Student: Which surface of the target does this nanobody cover?

Tutor: The target is a DUF2249 domain-containing protein from an unclassified Mesorhizobium. The nanobody lies across a set of strands bearing hydrophobic side chains and reaches the neighbouring loops, which hold many charged residues.

Student: Here is the target sequence: MGGKSPANFNEEQQDEPYDVRRLHAARKQSAIMSMFDGLEPGQTFSVILDFDPGRLMRQCEASFAGDLVWVCLEIGPPEWLIEIGKRETAR

And here is the starting nanobody: QLQLVESGGGLVQAGGSLRLSCTASGSTNNMGWFRQGPGKEREFVAYIFGKRGYAYYADSVKGRFTISRDNAKNTLYLQMNSLKSEDTAVYYCAARPPGNPEGLVWGKGTRVTVSS

This is the structural model for those sequences.
Amino acid sequence: MGGKSPANFNEEQQDEPYDVRRLHAARKQSAIMSMFDGLEPGQTFSVILDFDPGRLMRQCEASFAGDLVWVCLEIGPPEWLIEIGKRETAR
Amino acid sequence: QLQLVESGGGLVQAGGSLRLSCTASGSTNNMGWFRQGPGKEREFVAYIFGKRGYAYYADSVKGRFTISRDNAKNTLYLQMNSLKSEDTAVYYCAARPPGNPEGLVWGKGTRVTVSS
């Protein structure tokens, strides 16, 4: 029962949002995508962005066959606060 | 089902202060405040993350509003200082239920009116 994929950002354990504003511009989207790809269905994390999230949202939709969780808490510019995740699959 | 009940709204003079409370019927992770002014869309005010309570604010309220929570009481607070007429709105408490990726659960709101 070792550790799962990088689910350190599951909503029950997240004590602060993932703030990508300080990352190099070329790395911002790939950093978020790496966290997204590591999520299991039913998990979410929050991010603070300083760029328009449209392309990021499309990438998340394209990379996950199930339903995307995308809740924009604060709409920019200059900053966006977004909850991103994977919905549990309904039967 | 998680339920959120806001209180503390009322009529206050510009420059005054008001403290809002929101009691949750169960444990929550992240919680926040949103507001909807007359003729406007609902907008973000402040959000607080996790047990350590990292706080994030909309620019329009930064320095005037303080969000906090008492985890033992499942209660969220919004201290509003230096109130302005543009702060007039219905204020809504919001939270995510644990394990629910669908989004936020909302309270019924509490009205704040700032008069000149």

How should I read the comparisons?

Tutor: Each design is compared with the template, meaning the best design so far. All structures and shifts in binding are computed predictions, unconfirmed by measurement. Residues are numbered sequentially along each chain, without an antibody scheme.

Student: Could Arg52Ser, Tyr54His and Tyr56Pro together weaken the interaction?

Tutor: Yes, they are predicted to weaken it greatly. In the template, binder Arg52 forms a salt bridge with target Asp15, and Tyr54 rests on target Glu16 and Pro17. Binder Tyr56 covers target Ile48, Glu74 and Leu81 and hydrogen bonds to Glu74 and Glu79. The variant has no reliable placement. Proline may both remove contacts and distort the backbone, but the changes cannot be judged separately.

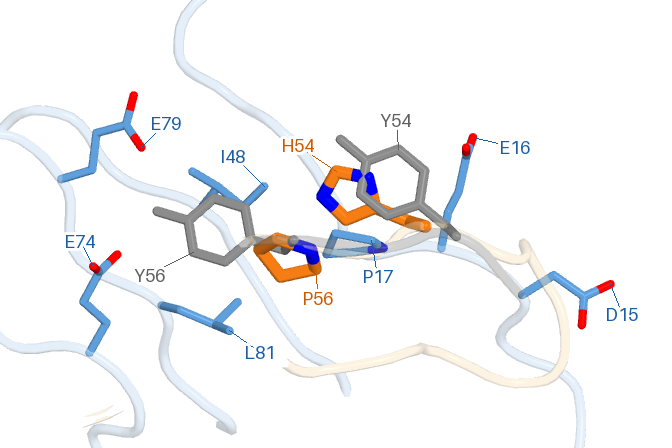
Tyr54His and Tyr56Pro laid onto the template's pose, with old side chains gray, new ones orange and target residues, including Pro17, Ile48 and Leu81, blue. Here and below, any dashes link polar atoms that lie close in one sampled model; some don't hold up in repeat predictions, and the text doesn't count them.

Student: If the binder carried Tyr47Leu, would binding get stronger?

Tutor: No, it is expected to weaken sharply. Binder Tyr47 lies against target Leu73 and Leu81, and with leucine no convincing complex emerges. Hydrophobicity alone seems insufficient; covering these leucines probably takes the ring's reach and breadth.

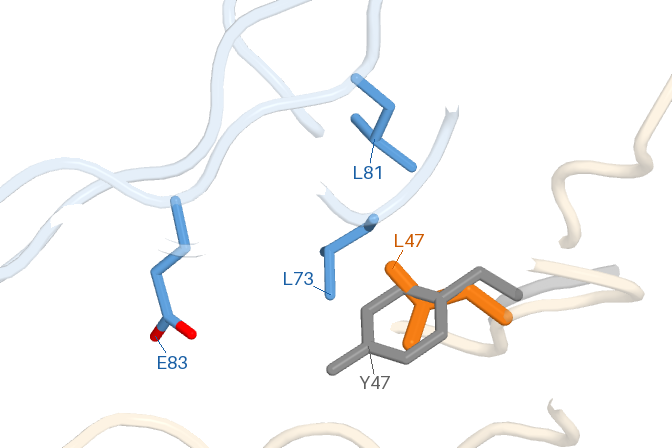
Tyr47Leu beside target Leu73, Leu81 and Glu83.

Student: True or false: a design with Lys51Leu, Arg52Trp and Tyr54Asn would outperform the template.

Tutor: False, it is predicted to fall far behind, with its position on the target uncertain. Binder Lys51 only grazes target Asp15, but Arg52 pairs with that acid and Tyr54 covers target Glu16 and Pro17. Losing positive charge and the tyrosine ring beside an acidic loop could each contribute.

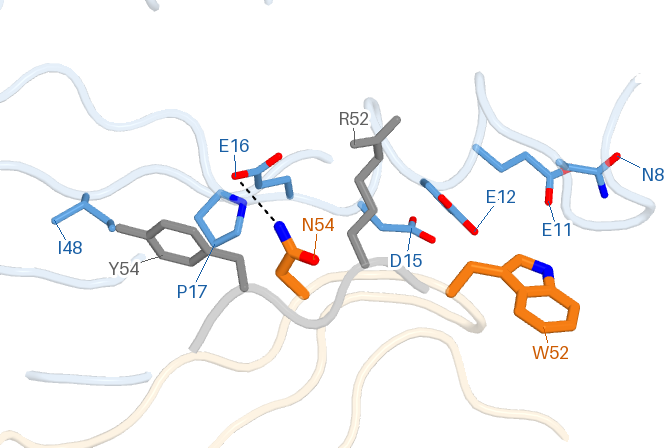
Tyr54Asn and Arg52Trp near target Asp15, Glu16 and Pro17.

Student: I wonder whether Asn29Arg, Arg52Ser and Pro97Glu make this a weaker binder.

Tutor: Not weaker; stronger, by prediction, so all three enter the template. Binder Ser52 trades the salt bridge for backbone and side-chain hydrogen bonds to target Asp15. Binder Phe49 and Lys51 also settle against Asp15, although Phe49 leaves target Leu81. Position 29 gives up target Glu11 and merely brushes Asp15, while 97 has no lasting contact either way. A small serine may let the loop fit closely around the aspartate, but its contribution is not isolated.

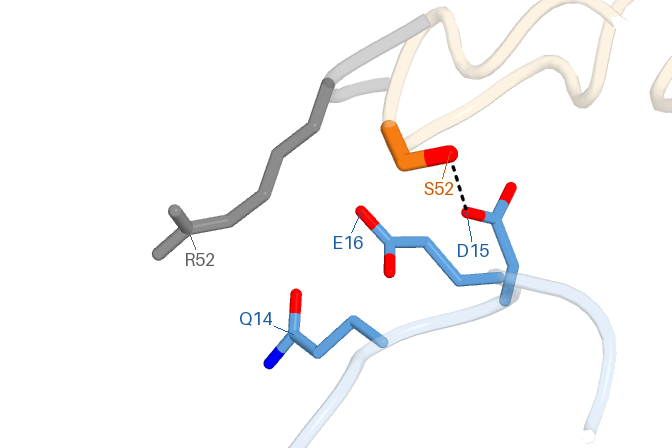
Arg52Ser beside target Gln14, Asp15 and Glu16.

Student: In short, what is the expected effect of Phe49Leu, Lys51Pro and Ser52Arg?

Tutor: They are expected to diminish binding severely, leaving no dependable bound arrangement. All three template residues touch target Asp15, and binder Phe49 also meets target Pro17 and Ser46. Proline lacks the backbone NH that Lys51 presumably donates to Asp15, which is one possible cause among several.

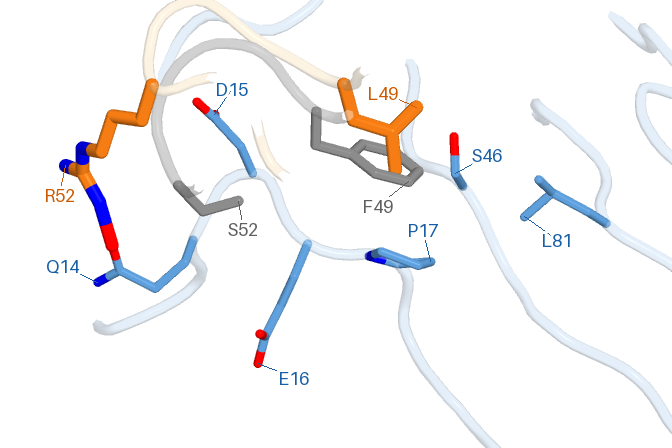
Phe49Leu and Ser52Arg near target Asp15, Pro17 and Ser46.

Student: Could Arg29Tyr, Asn30Ala and Glu102Trp weaken the interaction?

Tutor: Yes, the predicted loss is large. Binder Tyr29 reaches target Glu11, Ala30 loses a faint touch on target Asp15, and Ser52 gains a hydrogen bond to that aspartate's backbone. However, binder Trp102 only leans on target Arg87, where glutamate forms a salt bridge. Binder Arg96 and Pro101 also lose their packing against target Glu83 and Arg87, respectively. Disruption along this charged edge may outweigh the gains.

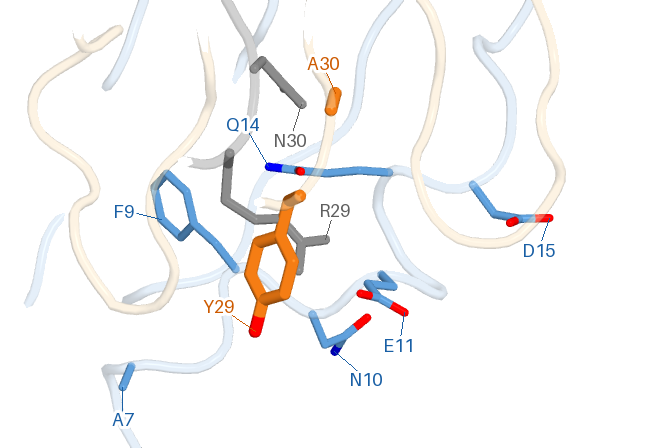
Arg29Tyr and Asn30Ala near target Glu11, Gln14 and Asp15.

Student: If the binder carried only Tyr54His, would binding get stronger?

Tutor: No, computed binding is much weaker, and the binder finds no clear seat. Its Tyr54 lies on target Glu16 and Pro17. Aromatic faces pack well against proline, and the smaller, more polar histidine probably makes a poor substitute.

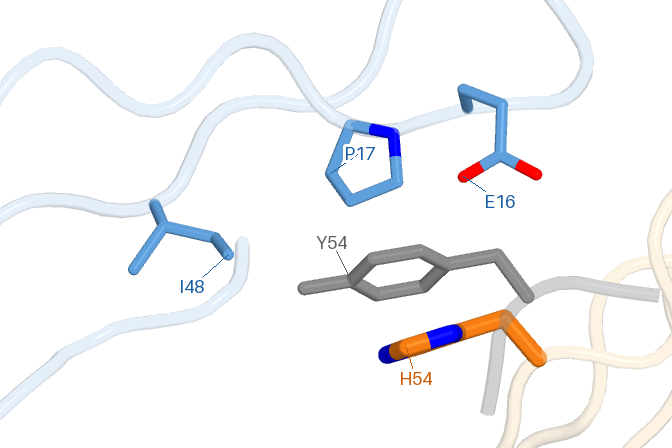
Tyr54His beside target Glu16, Pro17 and Ile48.

Student: True or false: Arg29Tyr, Asn30Arg and Ser52Tyr would beat the template.

Tutor: False, this design is predicted to do far worse, and its contacts cannot be trusted. In the template, binder residues 29 and 30 hardly reach target Asp15, whereas Ser52 hydrogen bonds to it. Added bulk may crowd that region, though no single change can be blamed.

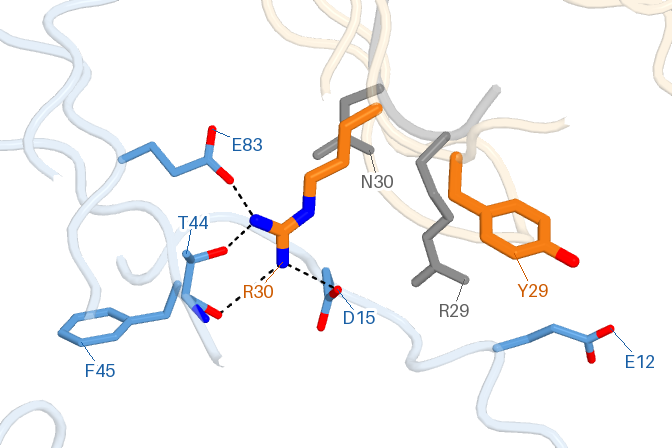
Asn30Arg and Arg29Tyr with target Glu12, Asp15, Thr44, Phe45 and Glu83.

Student: Does Ser52Tyr by itself make a weaker binder?

Tutor: Yes, a weaker one in the prediction. Binder Tyr52 touches target Asp15 without serine's hydrogen bonds. Binder Phe49 shifts from Asp15 to target Leu81, while Tyr47 loses that leucine. This suggests that the aspartate is better served by close hydrogen bonding than by a bulky neighbour.

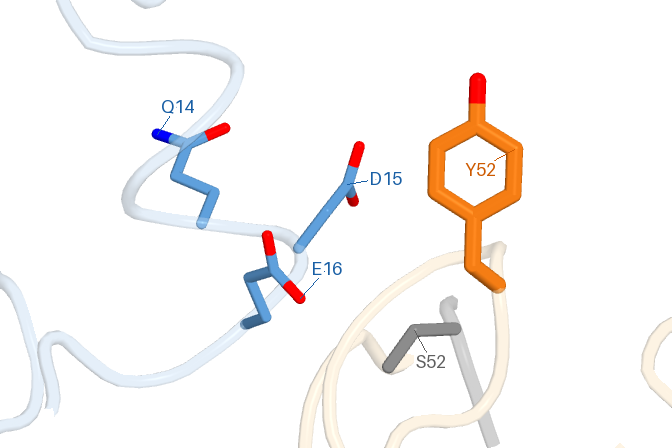
Ser52Tyr beside target Gln14, Asp15 and Glu16.

Student: Briefly, what should Phe49Leu alone do to binding?

Tutor: It is expected to diminish it greatly. Binder Phe49 spans target Asp15, Pro17 and Ser46, and the leucine variant has no credible docking position. A branched side chain probably cannot fill the space that the flat ring occupies.

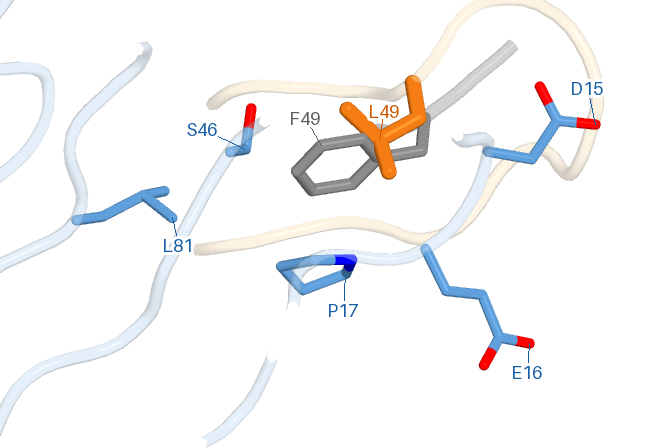
Phe49Leu among target Asp15, Pro17, Ser46 and Leu81.

Student: Could Phe49Ile weaken the interaction?

Tutor: Yes, predicted binding drops steeply, again without a settled complex. Isoleucine is also hydrophobic but offers target Pro17 no aromatic face, which supports the idea that shape matters here.

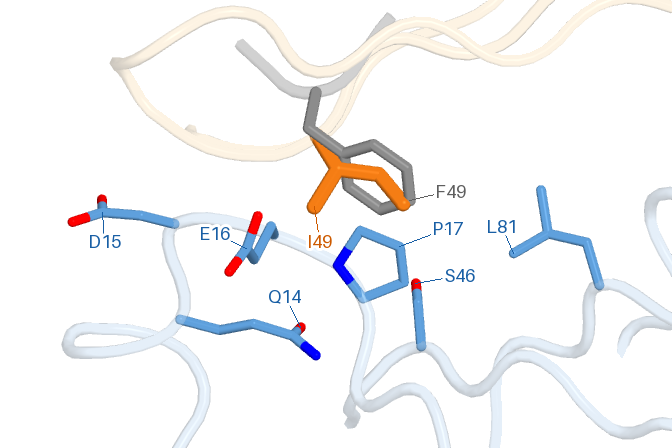
Phe49Ile among target Asp15, Pro17, Ser46 and Leu81.

Student: If the binder carried Ser52Phe, Tyr54Phe and Tyr56Asp, would binding get stronger?

Tutor: No, it is modelled as far weaker, with no reliable placement. Binder Phe52 lacks the hydroxyl that bonds to target Asp15. Binder Asp56 would replace a ring covering target Ile48 and Leu81 with a negative charge near target Glu74 and Glu79. Either could be costly, so the effect of Tyr54Phe itself remains unknown.

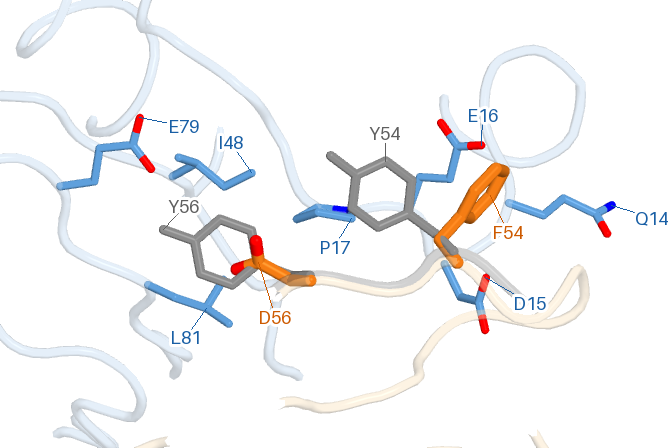
Tyr56Asp and Tyr54Phe laid onto the template's pose, near target Pro17, Ile48, Glu79 and Leu81.

Student: True or false: Arg29Asn would outperform the template.

Tutor: True, it is predicted to bind better. The template now has its original Asn29 and keeps Ser52 and Glu97. Binder Arg29 only skims target Asp15, and asparagine makes no persistent contact. Elsewhere, binder Lys62 gains a salt bridge with target Glu79 but also approaches the like charge of target Arg21. These mixed shifts do not clearly explain the gain.

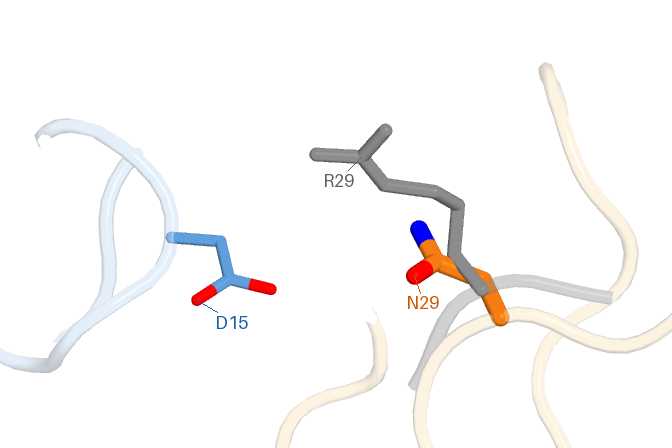
Arg29Asn with target Asp15.

Student: I wonder whether Phe49Leu makes this template a weaker binder.

Tutor: Yes, much weaker by prediction. The ring against target Asp15, Pro17 and Ser46 is gone, and no trustworthy complex remains. Restoring binder Asn29 apparently does not compensate.

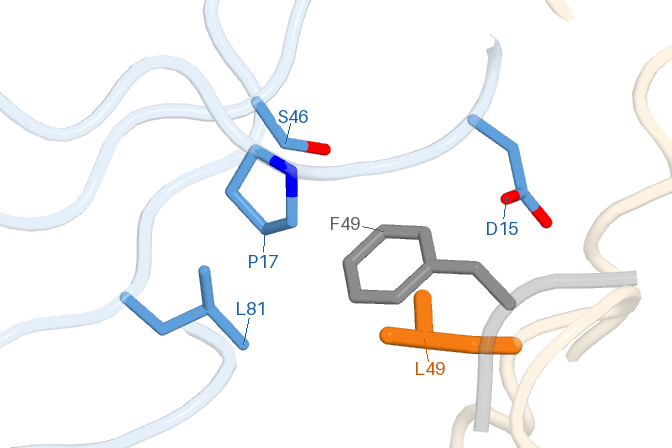
Phe49Leu beside target Asp15, Pro17, Ser46 and Leu81.

Student: What is the expected effect of Thr28Ile?

Tutor: It is expected to enhance binding, and Ile28 joins the template. Neither side chain holds a contact with the target, but binder Phe49 regains target Leu81 and binder Arg96 now lies against target Val71. The effect may be indirect, through the shape of the binder's loop, though the contacts do not show how.

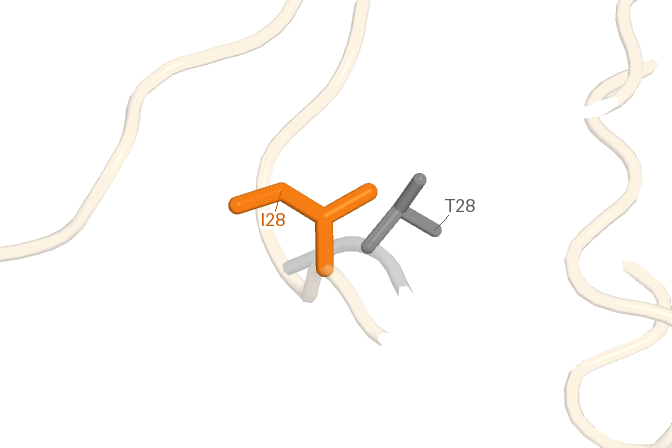
Thr28Ile, with no target residue close enough to be drawn.

Student: Could Pro101Gln weaken the interaction?

Tutor: Unlikely; predicted binding stays similar, and the template keeps Pro101. Binder Gln101 retains the contact with target Arg87, adds target Val69 and hydrogen bonds to the backbone of target Glu88. Binder Glu102 also recovers a salt bridge to Arg87 that the current template lacks. Extra contacts need not bring an advantage; perhaps losing proline's rigidity offsets them.

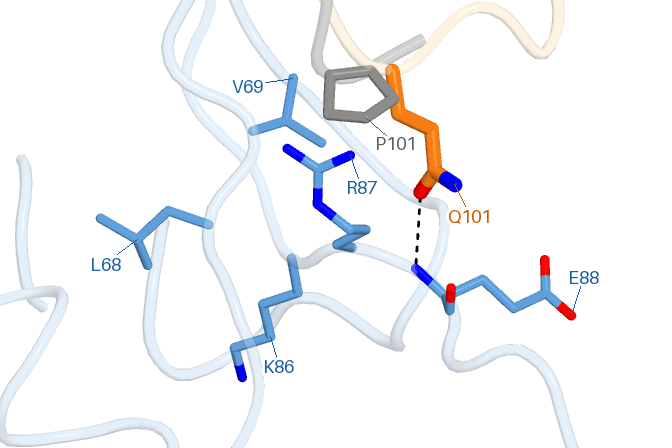
Pro101Gln near target Val69, Arg87 and Glu88.

Student: If the binder carried Phe49Leu alongside Ile28, would binding get stronger?

Tutor: No, it is predicted to weaken greatly, and the bound position is unresolved. In this template binder Phe49 links target Asp15 and Pro17 in the loop with Ser46 and Leu81 on the strands, a span that leucine probably cannot cover.

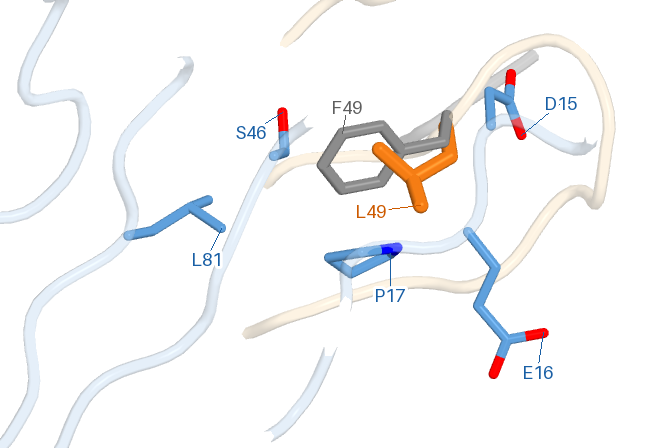
Phe49Leu laid onto the template's pose, among target Asp15, Pro17, Ser46 and Leu81.

Student: True or false: Phe49Lys would outperform the template.

Tutor: False, it is computed to bind far less well, with no convincing fit. Lysine might seem a partner for target Asp15, but it would remove the ring and probably bury a charge beside target Pro17 and Leu81.

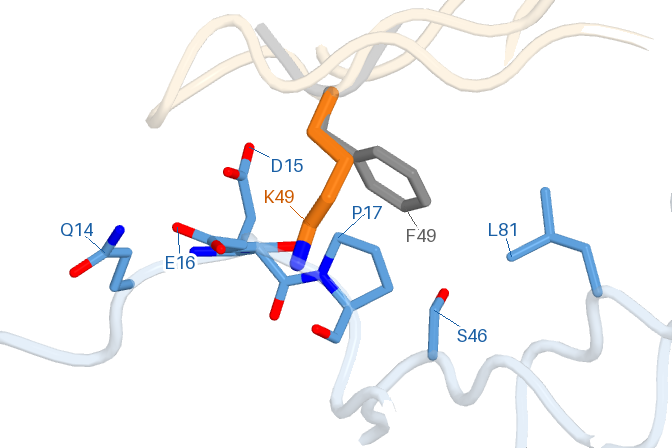
Phe49Lys laid onto the template's pose, among target Asp15, Pro17, Ser46 and Leu81.

Student: Which design ranks best overall?

Tutor: The one carrying Thr28Ile, Arg52Ser and Pro97Glu. It is predicted to bind far better than the start, with moderate confidence in the modelled interface. Its sequence is: QLQLVESGGGLVQAGGSLRLSCTASGSINNMGWFRQGPGKEREFVAYIFGKSGYAYYADSVKGRFTISRDNAKNTLYLQMNSLKSEDTAVYYCAAREPGNPEGLVWGKGTRVTVSS

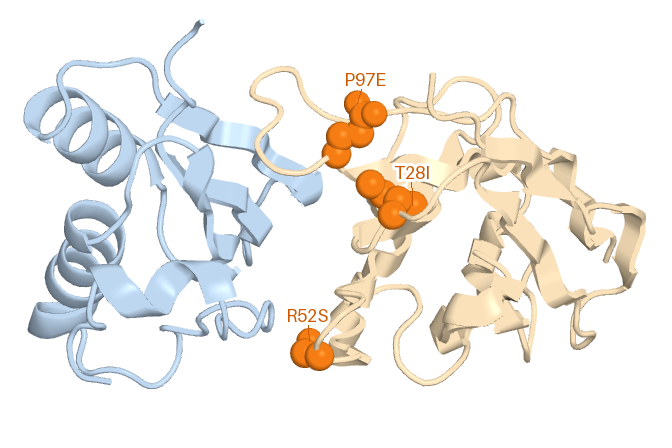
The whole final complex, with the target pale blue, the binder pale orange and side chains that differ from the start as orange spheres.

Student: So what does this target want from a binder?

Tutor: The predictions favor an aromatic core. Binder Phe44 and Tyr47 cover target Leu73 and Leu81, Phe49 and Tyr54 meet target Pro17, and Tyr56 covers target Ile48 and Leu81 while hydrogen bonding to Glu74 and Glu79. Single changes support Tyr47, Phe49 and Tyr54. The case for Tyr56 rests on contacts and combined changes, and that for Phe44 on contacts alone.

Around target Asp15, they favor a small hydrogen-bonding side chain at binder position 52, with the backbone of Gly50, Lys51 and Ser52 also engaging the acid. Along the other edge, binder Arg96 pairs with target Glu83, Leu104 touches target Leu73, and either proline or glutamine at 101 suits target Arg87. Binder Ile28 and Asn29 are preferred despite making no steady contact.

They disfavor aliphatic or charged replacements for Phe49, leucine at 47, histidine at 54 and bulk at 52. Less certainly, since these come only in combinations, they argue against proline at 51 or 56, an acid at 56 and tryptophan in place of Glu102.